# Side-chain swaps in an antibody Fv against ribosomal protein bL17

The target is bL17 from Pseudomonadota, a protein of the large ribosomal subunit. The modelled site lies mostly in the C-terminal part of the sequence shown and combines a helical patch, strand residues and several loops.

Target sequence: MTHGVSHRHFGRDTTARKALLRGLAMNIIEHGTIKTTLPKAKDLRRVIEPLITKARVDTVANRRDVAKDITNPVLLKKLFEEVAPRFVGVNGGYTRVMKAGFRQGDAADMAVIQLTRLPE

Starting Fv: VH: EVQLLESGGGLVQPGGSLRLSCAASGFTFSNYDMSWVRQAPGKGLEWVSSINDIGDNTYYADSVKGRFTISRDNSKNTLYLQMNSLRAEDTAVYYCARFRFGSLRSDSNKEVWGQGTTVTVSS VL: QAVLTQPASLSASPGASASLTCTLRSGIKVGDYLIYWYQQKPGSPPQYLLRYLSETYKQQGSGVPSRFSGSKDASANAGILLISGLQSEDEADYYCMILLNNLYVFGGGTKLTVL

Modelled complex:
Amino acid sequence: MTHGVSHRHFGRDTTARKALLRGLAMNIIEHGTIKTTLPKAKDLRRVIEPLITKARVDTVANRRDVAKDITNPVLLKKLFEEVAPRFVGVNGGYTRVMKAGFRQGDAADMAVIQLTRLPE
Amino acid sequence: EVQLLESGGGLVQPGGSLRLSCAASGFTFSNYDMSWVRQAPGKGLEWVSSINDIGDNTYYADSVKGRFTISRDNSKNTLYLQMNSLRAEDTAVYYCARFRFGSLRSDSNKEVWGQGTTVTVSS
Amino acid sequence: QAVLTQPASLSASPGASASLTCTLRSGIKVGDYLIYWYQQKPGSPPQYLLRYLSETYKQQGSGVPSRFSGSKDASANAGILLISGLQSEDEADYYCMILLNNLYVFGGGTKLTVL
């Protein structure tokens, strides 16, 4: 709870949004592919891709910095040791967002977001 | 067994065109990025082009950019290389390759190369 | 300047070790790149040997003997393929490769002779 960038006009929504996106980032690190709403998938890309870029360079400083967003130590380890090394030499394009129809209850635009390099 | 089989090589005059094909079997083709690598007679390996799993990202060596087009048909498990404006320096054996993806701890997917198809560009 | 530079040839005796180098050009730092190694014998396609980023991120190819290993020499800005206990069947061409800004780049190759 100490990491929110909160503005008066974006207070609870901005802080809650960051927590949501950090949770989604941990989910995509864990599963490689997740289904969510299209706006959340687009926002998740902007969170996870910089984390992957930083995690390609495995240093104590970078682990500490990424840990501010990826608080689960098992998933932090997975990001640095399994996920990010697959993208060494790749500039951007670590994720792909695909439209996945509408959720029936509230007609939300749904999407699948996945890492473009998955384990076999 | 995982296999890649190239075809479409042959003799062509400078300025001509050829289309190479690579038939894939024994794996889920649509899950993998694919590449073309060539080797001129008596020379080293040169990466030519790559395409991602769904075909929406393509990459080319500077030596072939603007002349060669990589594509794939995932419904036919086939990789293609359209080669236009061919030059003598394009003479080589052309390999189809599936480079490794996956976790460091998985050895279940071999890197796979075809046997190659020969392209000769000569008057 | 070539992106990757390998010596054209290297000779070593059976039972000895060979240390094959793959030097990255100035301005790109070997510590930041995953170094792939390939073996090629005449008339055959290349075969993947191993890849090495660090001691915590490296992989031996399927069926590749443990006497093949990868490392890096940061002071020389080079990837290293070490082949210990050389056998006559290790006589081949050896290539390194990296992925650089979404492009694969091969070294020029080293012909290893076992005499």
């Amino acid at each position: 709870m100490t990491h929110g960038v909160s503005h008066r006009h974006f207070g609870r929504d901005t802080t809650a949004r960051k927590a949501l996106l950090r949770g989604l980032a941990m989910n995509i690190i864990e599963h490689g592919t997740i289904k969510t709403t299209l706006p959340k998938a687009k926002d998740l890309r902007r969170v996870i891709e910089p984390l992957i870029t930083k995690a390609r360079v495995d240093t104590v400083a970078n682990r500490r910095d990424v840990a501010k967003d990826i608080t689960n130590p098992v998933l932090l380890k997975k990001l640095f040791e399994e996920v990010a090394p697959r993208f060494v030499g790749v500039n951007g394009g670590y994720t792909r967002v695909m439209k996945a129809g509408f959720r029936q209850g509230d007609a939300a635009d749904m999407a699948v977001i996945q890492l473009t390099r998955l384990p076999e | 067994e995982v296999q890649l089989l190239e075809s479409g090589g042959g003799l062509v005059q400078p300025g001509g065109s050829l289309r190479l094909s690579c038939a894939a079997s024994g794996f889920t083709f649509s899950n993998y990025d694919m590449s073309w690598v060539r080797q001129a007679p008596g020379k080293g390996l040169e990466w030519v082009s790559s395409i991602n799993d769904i075909g929406d990202n393509t990459y080319y060596a500077d030596s072939v950019k603007g002349r060669f087009t990589i594509s794939r048909d995932n419904s036919k498990n086939t990789l293609y290389l359209q080669m236009n404006s061919l030059r003598a320096e394009d003479t080589a054996v052309y390999y189809c390759a599936r480079f490794r993806f996956g976790s460091l701890r998985s050895d279940s997917n071999k890197e796979v190369w075809g046997q190659g198809t020969t392209v000769t560009v000569s008057s | 300047q070539a992106v990757l530079t390998q010596p054209a040839s290297l000779s070593a005796s059976p039972g000895a070790s060979a240390s094959l180098t793959c030097t990255l050009r100035s301005g790109i730092k070997v510590g930041d790149y995953l170094i792939y190694w390939y073996q090629q014998k005449p008339g055959s396609p290349p075969q993947y040997l191993l890849r090495y980023l660090s001691e915590t991120y490296k992989q031996q190819g399927s069926g590749v003997p443990s006497r093949f290993s990868g490392s890096k020499d940061a002071s020389a800005n080079a990837g290293i393929l070490l082949i210990s206990g050389l056998q006559s069947e290790d006589e081949a061409d050896y290539y390194c490769m990296i992925l650089l800004n979404n492009l694969y780049v091969f070294g020029g190759g080293t012909k290893l002779t076992v005499l």

All structures and binding changes described here are computational predictions, not laboratory measurements. Binder residues carry the prefix VH or VL, and numbering runs sequentially along each chain instead of following an antibody scheme. The starting Fv serves as the current lead until a variant improves on it.

## 1. VH L104V and VL L53N

VH L104, in CDR-H3, has no steady target contact, while VL L53, in CDR-L2, rests against target P85. Together, the swaps are predicted to destabilize the complex severely. The variant cannot be placed on the target with confidence. Polar asparagine may suit the proline ring less well than leucine does, but the two effects cannot be separated.

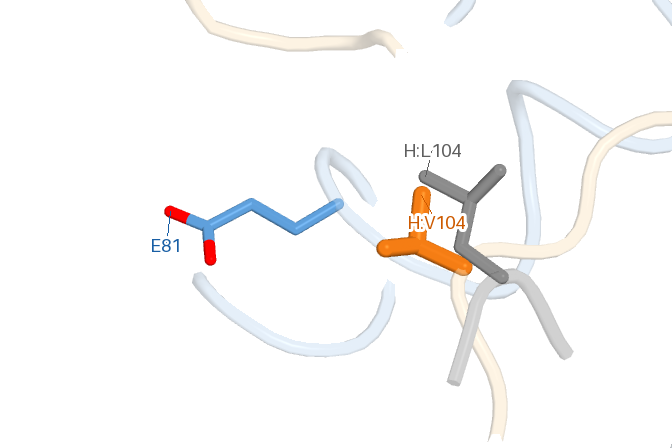
VH L104V is shown with target E81, with the old side chain gray, the new one orange and the target blue. Here and below, any dashes link polar atoms that lie close in one sampled model; only those that persist from model to model count as bonds in the text.

## 2. VH F101E

VH F101, in CDR-H3, lies against target R117, and this swap replaces its ring with an acidic side chain. In the prediction, the binder bearing it falls far short of the current lead. No reliable binding geometry emerges. In this background, the opposite charge apparently does not compensate for the lost aromatic packing against arginine.

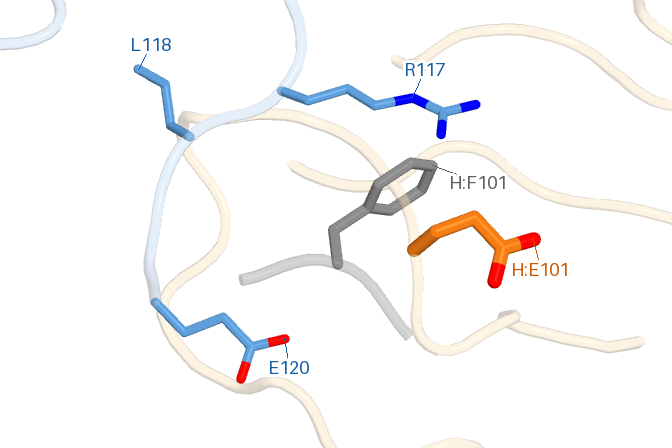
VH F101E is overlaid on the earlier design's pose, with target R117, L118 and E120.

## 3. VH F101D

The same phenylalanine beside target R117 now becomes aspartate, the shorter acid. The swap sharply lowers predicted affinity. The complex is again too uncertain to assign contacts, which suggests that neither acid can replace the ring in the otherwise unchanged starting Fv.

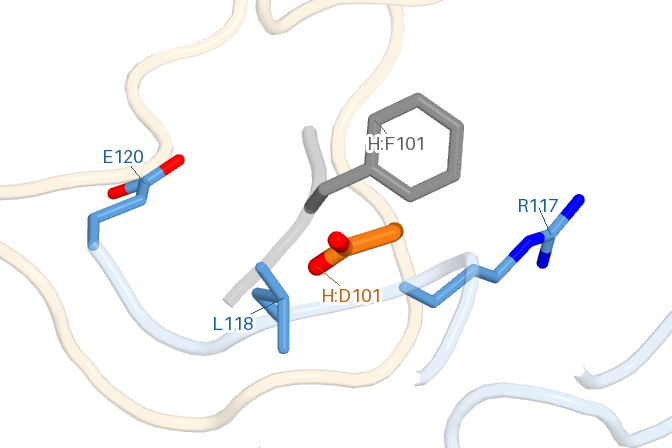
VH F101D is overlaid on the earlier design's pose, with target R117, L118 and E120.

## 4. VH G102E and VL Y33F

VH G102, in CDR-H3, grazes target R86 and L118, and VL Y33, in CDR-L1, just reaches target V88. Of the current lead and this variant, the better predicted binder is the current lead. The variant has no dependable pose. Replacing glycine could crowd or stiffen the loop, although loss of the tyrosine hydroxyl may also matter.

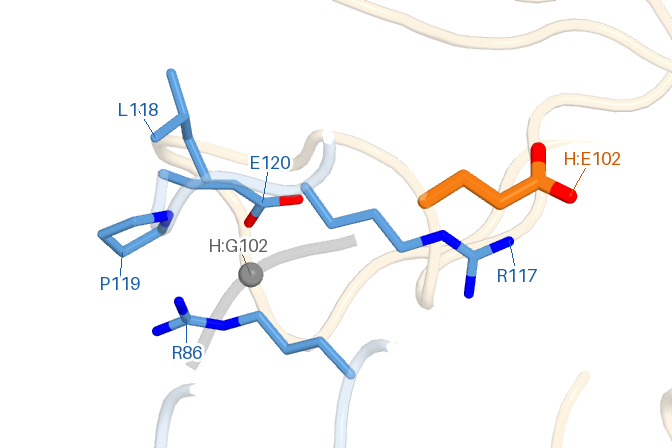
VH G102E is superposed on the earlier design's pose, with target R86, R117, L118, P119 and E120.

## 5. VH I54Y and VL Y57I

VH I54, in CDR-H2, sits against target R96, and VL Y57, in CDR-L2, against target P85. The computed outcome of exchanging these residue types is a much less stable complex. New contacts cannot be read with confidence. Both swaps reshape a packing side chain, so either could spoil the fit.

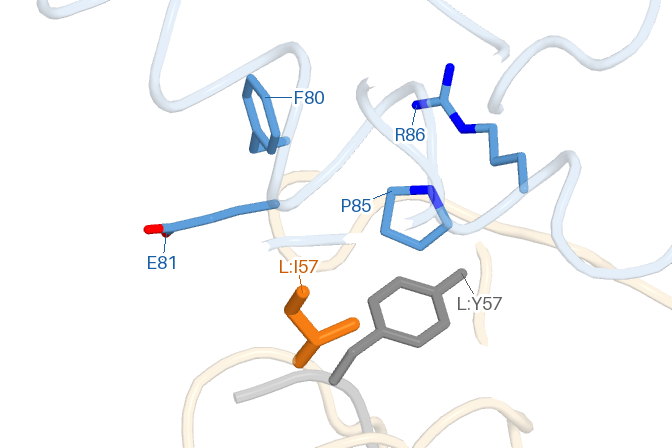
VL Y57I is shown with target F80, E81, P85 and R86.

## 6. VL Y57E

Here the tyrosine against target P85 changes alone, to glutamate. The resulting binder is predicted to underperform the current lead by a wide margin. Its position on the target is unresolved. Aromatic rings often stack well on proline, and losing that arrangement would fit the results with both glutamate and isoleucine.

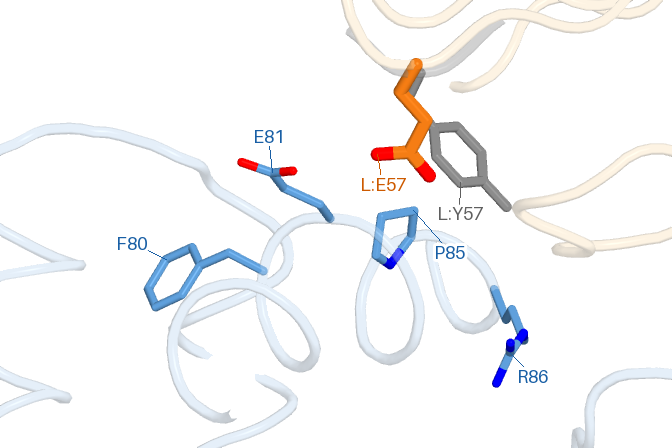
VL Y57E is overlaid on the earlier design's pose, with target F80, E81, P85 and R86.

## 7. VL D32E

VL D32, in CDR-L1, makes only glancing contact with target V88, and glutamate keeps its charge while adding a methylene. The swap raises predicted affinity, and the variant becomes the current lead. VL E32 now packs against target V57, while VL N102, in CDR-L3, gains packing against target N91. With the charge unchanged, longer reach is the likely benefit.

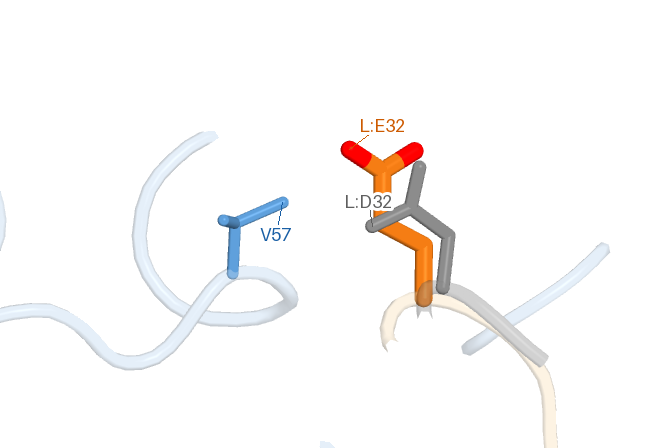
VL D32E is shown with target V57.

## 8. VH N57R

VH N57, in CDR-H2, has no persistent target contact and is replaced by a long, positively charged residue. Between the current lead and the variant, neither is clearly the better predicted binder, so the swap is not kept. VH R57 only brushes target G93, probably too lightly to matter here.

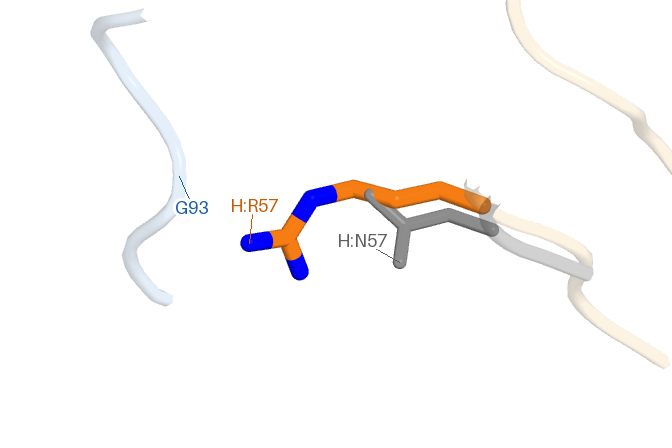
VH N57R is shown with target G93.

## 9. VL Y33Q

In the current lead, VL Y33 lightly touches target G89. Swapping it for glutamine is predicted to stabilize the complex, and the change is carried forward with VL D32E. VL Q33 makes a similarly faint contact with target V88, so the contacts do not explain the gain.

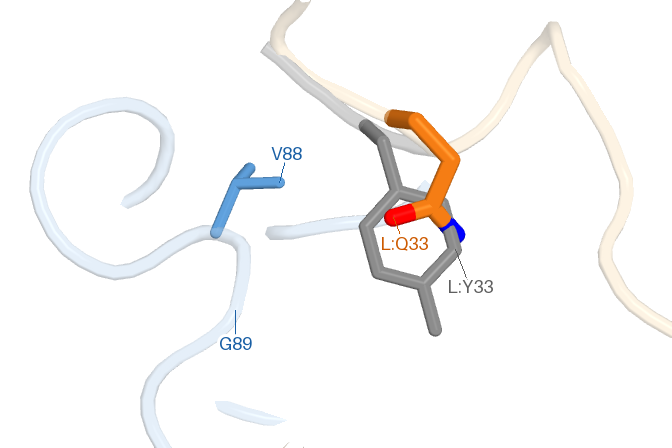
VL Y33Q is shown with target V88 and G89.

## 10. VH N57R and VH F101D

VH N57 still lacks a steady partner, and VH F101 still lies against target R117. The binder bearing both swaps is predicted to outperform the current lead and takes its place. VH R57 grazes target G93, while VH D101 forms a backbone hydrogen bond to target R117.

That bond may compensate for the lost ring, but neither swap is tested alone in this background. The contrast with trial 3 suggests that tolerance of aspartate depends on VH R57, the two CDR-L1 swaps, or some combination of them.

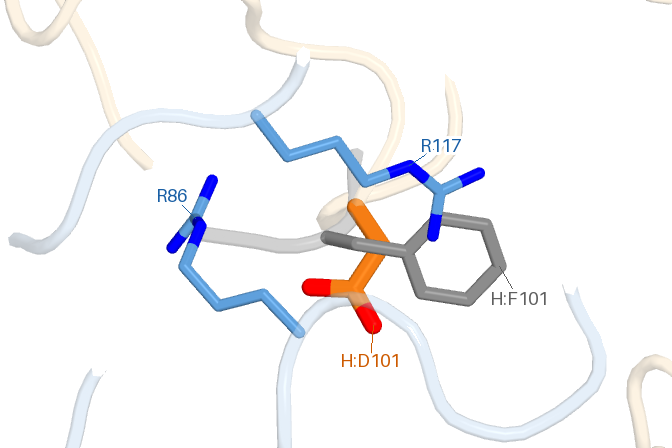
VH F101D is shown with target R86 and R117.

## 11. VL R51I

VL R51 is a framework residue with no consistent target contact. Replacing it with branched, nonpolar isoleucine greatly lowers predicted affinity. No trustworthy pose remains, and direct contacts do not account for the loss. The arginine may help to position the neighbouring loops.

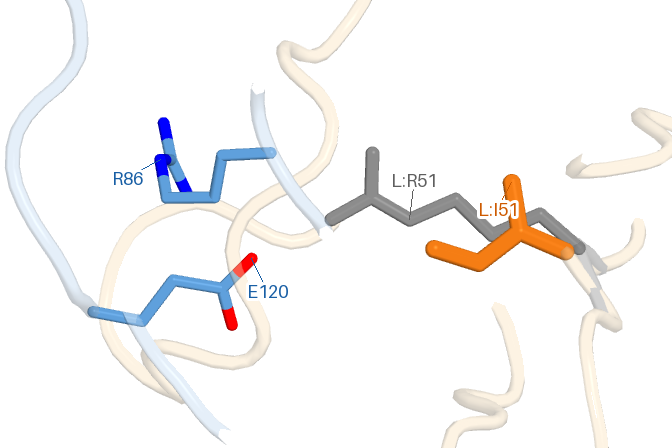
VL R51I is superposed on the earlier design's pose, with target R86 and E120.

## 12. VL L99V and VL N102Y

In CDR-L3, VL L99 rests on target G89. VL N102 shares a main-chain hydrogen bond with that glycine, and it also packs against target N91 and bonds to its backbone. Of the two designs, the better predicted binder is by far the current lead. The variant's binding mode is uncertain. Valine may be too short to reach the target loop, or tyrosine too bulky for such a close approach.

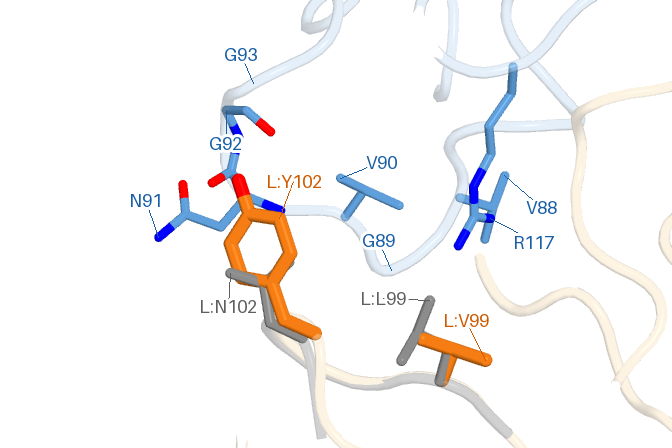
VL N102Y and VL L99V are overlaid on the earlier design's pose, with target V88 through G93 and R117.

## 13. VH N109M and VL N101T

VH N109, in CDR-H3, meets target E120 in the starting Fv but has no steady contact in the current lead. VL N101, in CDR-L3, hydrogen-bonds to target G89, backbone to backbone. The modelled outcome of the pair is a strongly destabilized complex, with no well-defined pose. Beta-branched threonine could distort the backbone that makes this bond, though the methionine may contribute too.

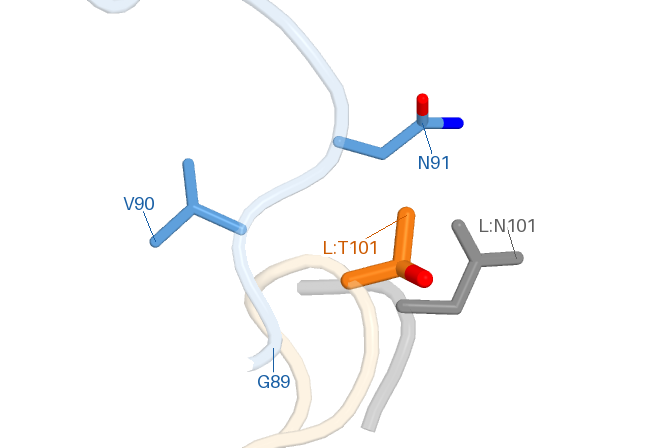
VL N101T is overlaid on the earlier design's pose, with target G89, V90 and N91.

## 14. VH N52Y and VH I54Y

In CDR-H2, VH N52 skims target R96 and VH I54 packs against it. The binder bearing both tyrosines is predicted to underperform the current lead. VH Y52 lies against target T116, and VH Y54 against target R96 and M98. VH D56 gains a salt bridge to target R96, while VH R57 packs against target G93 and hydrogen-bonds to the backbone of target T95. These added contacts do not explain the decline, which might reflect the strain of accommodating two large rings.

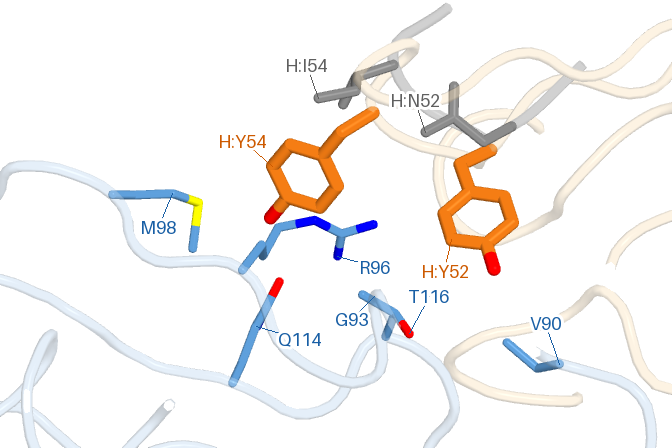
VH I54Y and VH N52Y are shown with target V90, G93, R96, M98, Q114 and T116.

## The final design and what the target favors

The best design overall is that of trial 10, carrying VH N57R, VH F101D, VL D32E and VL Y33Q. It is predicted to bind far better than the starting Fv, and its interface is modelled with moderate confidence.

Final Fv: VH: EVQLLESGGGLVQPGGSLRLSCAASGFTFSNYDMSWVRQAPGKGLEWVSSINDIGDRTYYADSVKGRFTISRDNSKNTLYLQMNSLRAEDTAVYYCARFRDGSLRSDSNKEVWGQGTTVTVSS VL: QAVLTQPASLSASPGASASLTCTLRSGIKVGEQLIYWYQQKPGSPPQYLLRYLSETYKQQGSGVPSRFSGSKDASANAGILLISGLQSEDEADYYCMILLNNLYVFGGGTKLTVL

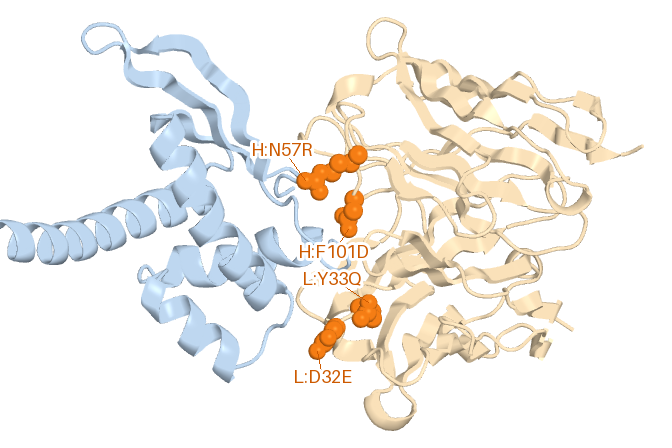
The final complex is shown with the target pale blue, the binder pale orange and the side chains that differ from the start as orange spheres.

In VL, the predictions favor a nonpolar residue at position 53 and an aromatic one at position 57, both against target P85, although only position 57 is tested alone. They also favor retaining VL L99, N101 and N102, which hold the target loop around G89 and N91 through packing and backbone hydrogen bonds. In CDR-L1, the longer acid VL E32 reaches target V57, glutamine is preferred to tyrosine at VL 33, and nonpolar VL L34 rests on target V88.

In VH, the favored arrangement meets target R96 with a salt bridge from acidic VH D53 and packing from aliphatic VH I54. VH 101 engages target R117, with phenylalanine preferred to either acid in the starting Fv and aspartate accepted alongside the other retained swaps.

The predictions argue against removing the ring of VL Y57, replacing framework VL R51 with isoleucine, or placing tyrosines at both VH 52 and VH 54. More contacts do not guarantee better predicted binding, and each swap is best judged in the sequence that will carry it.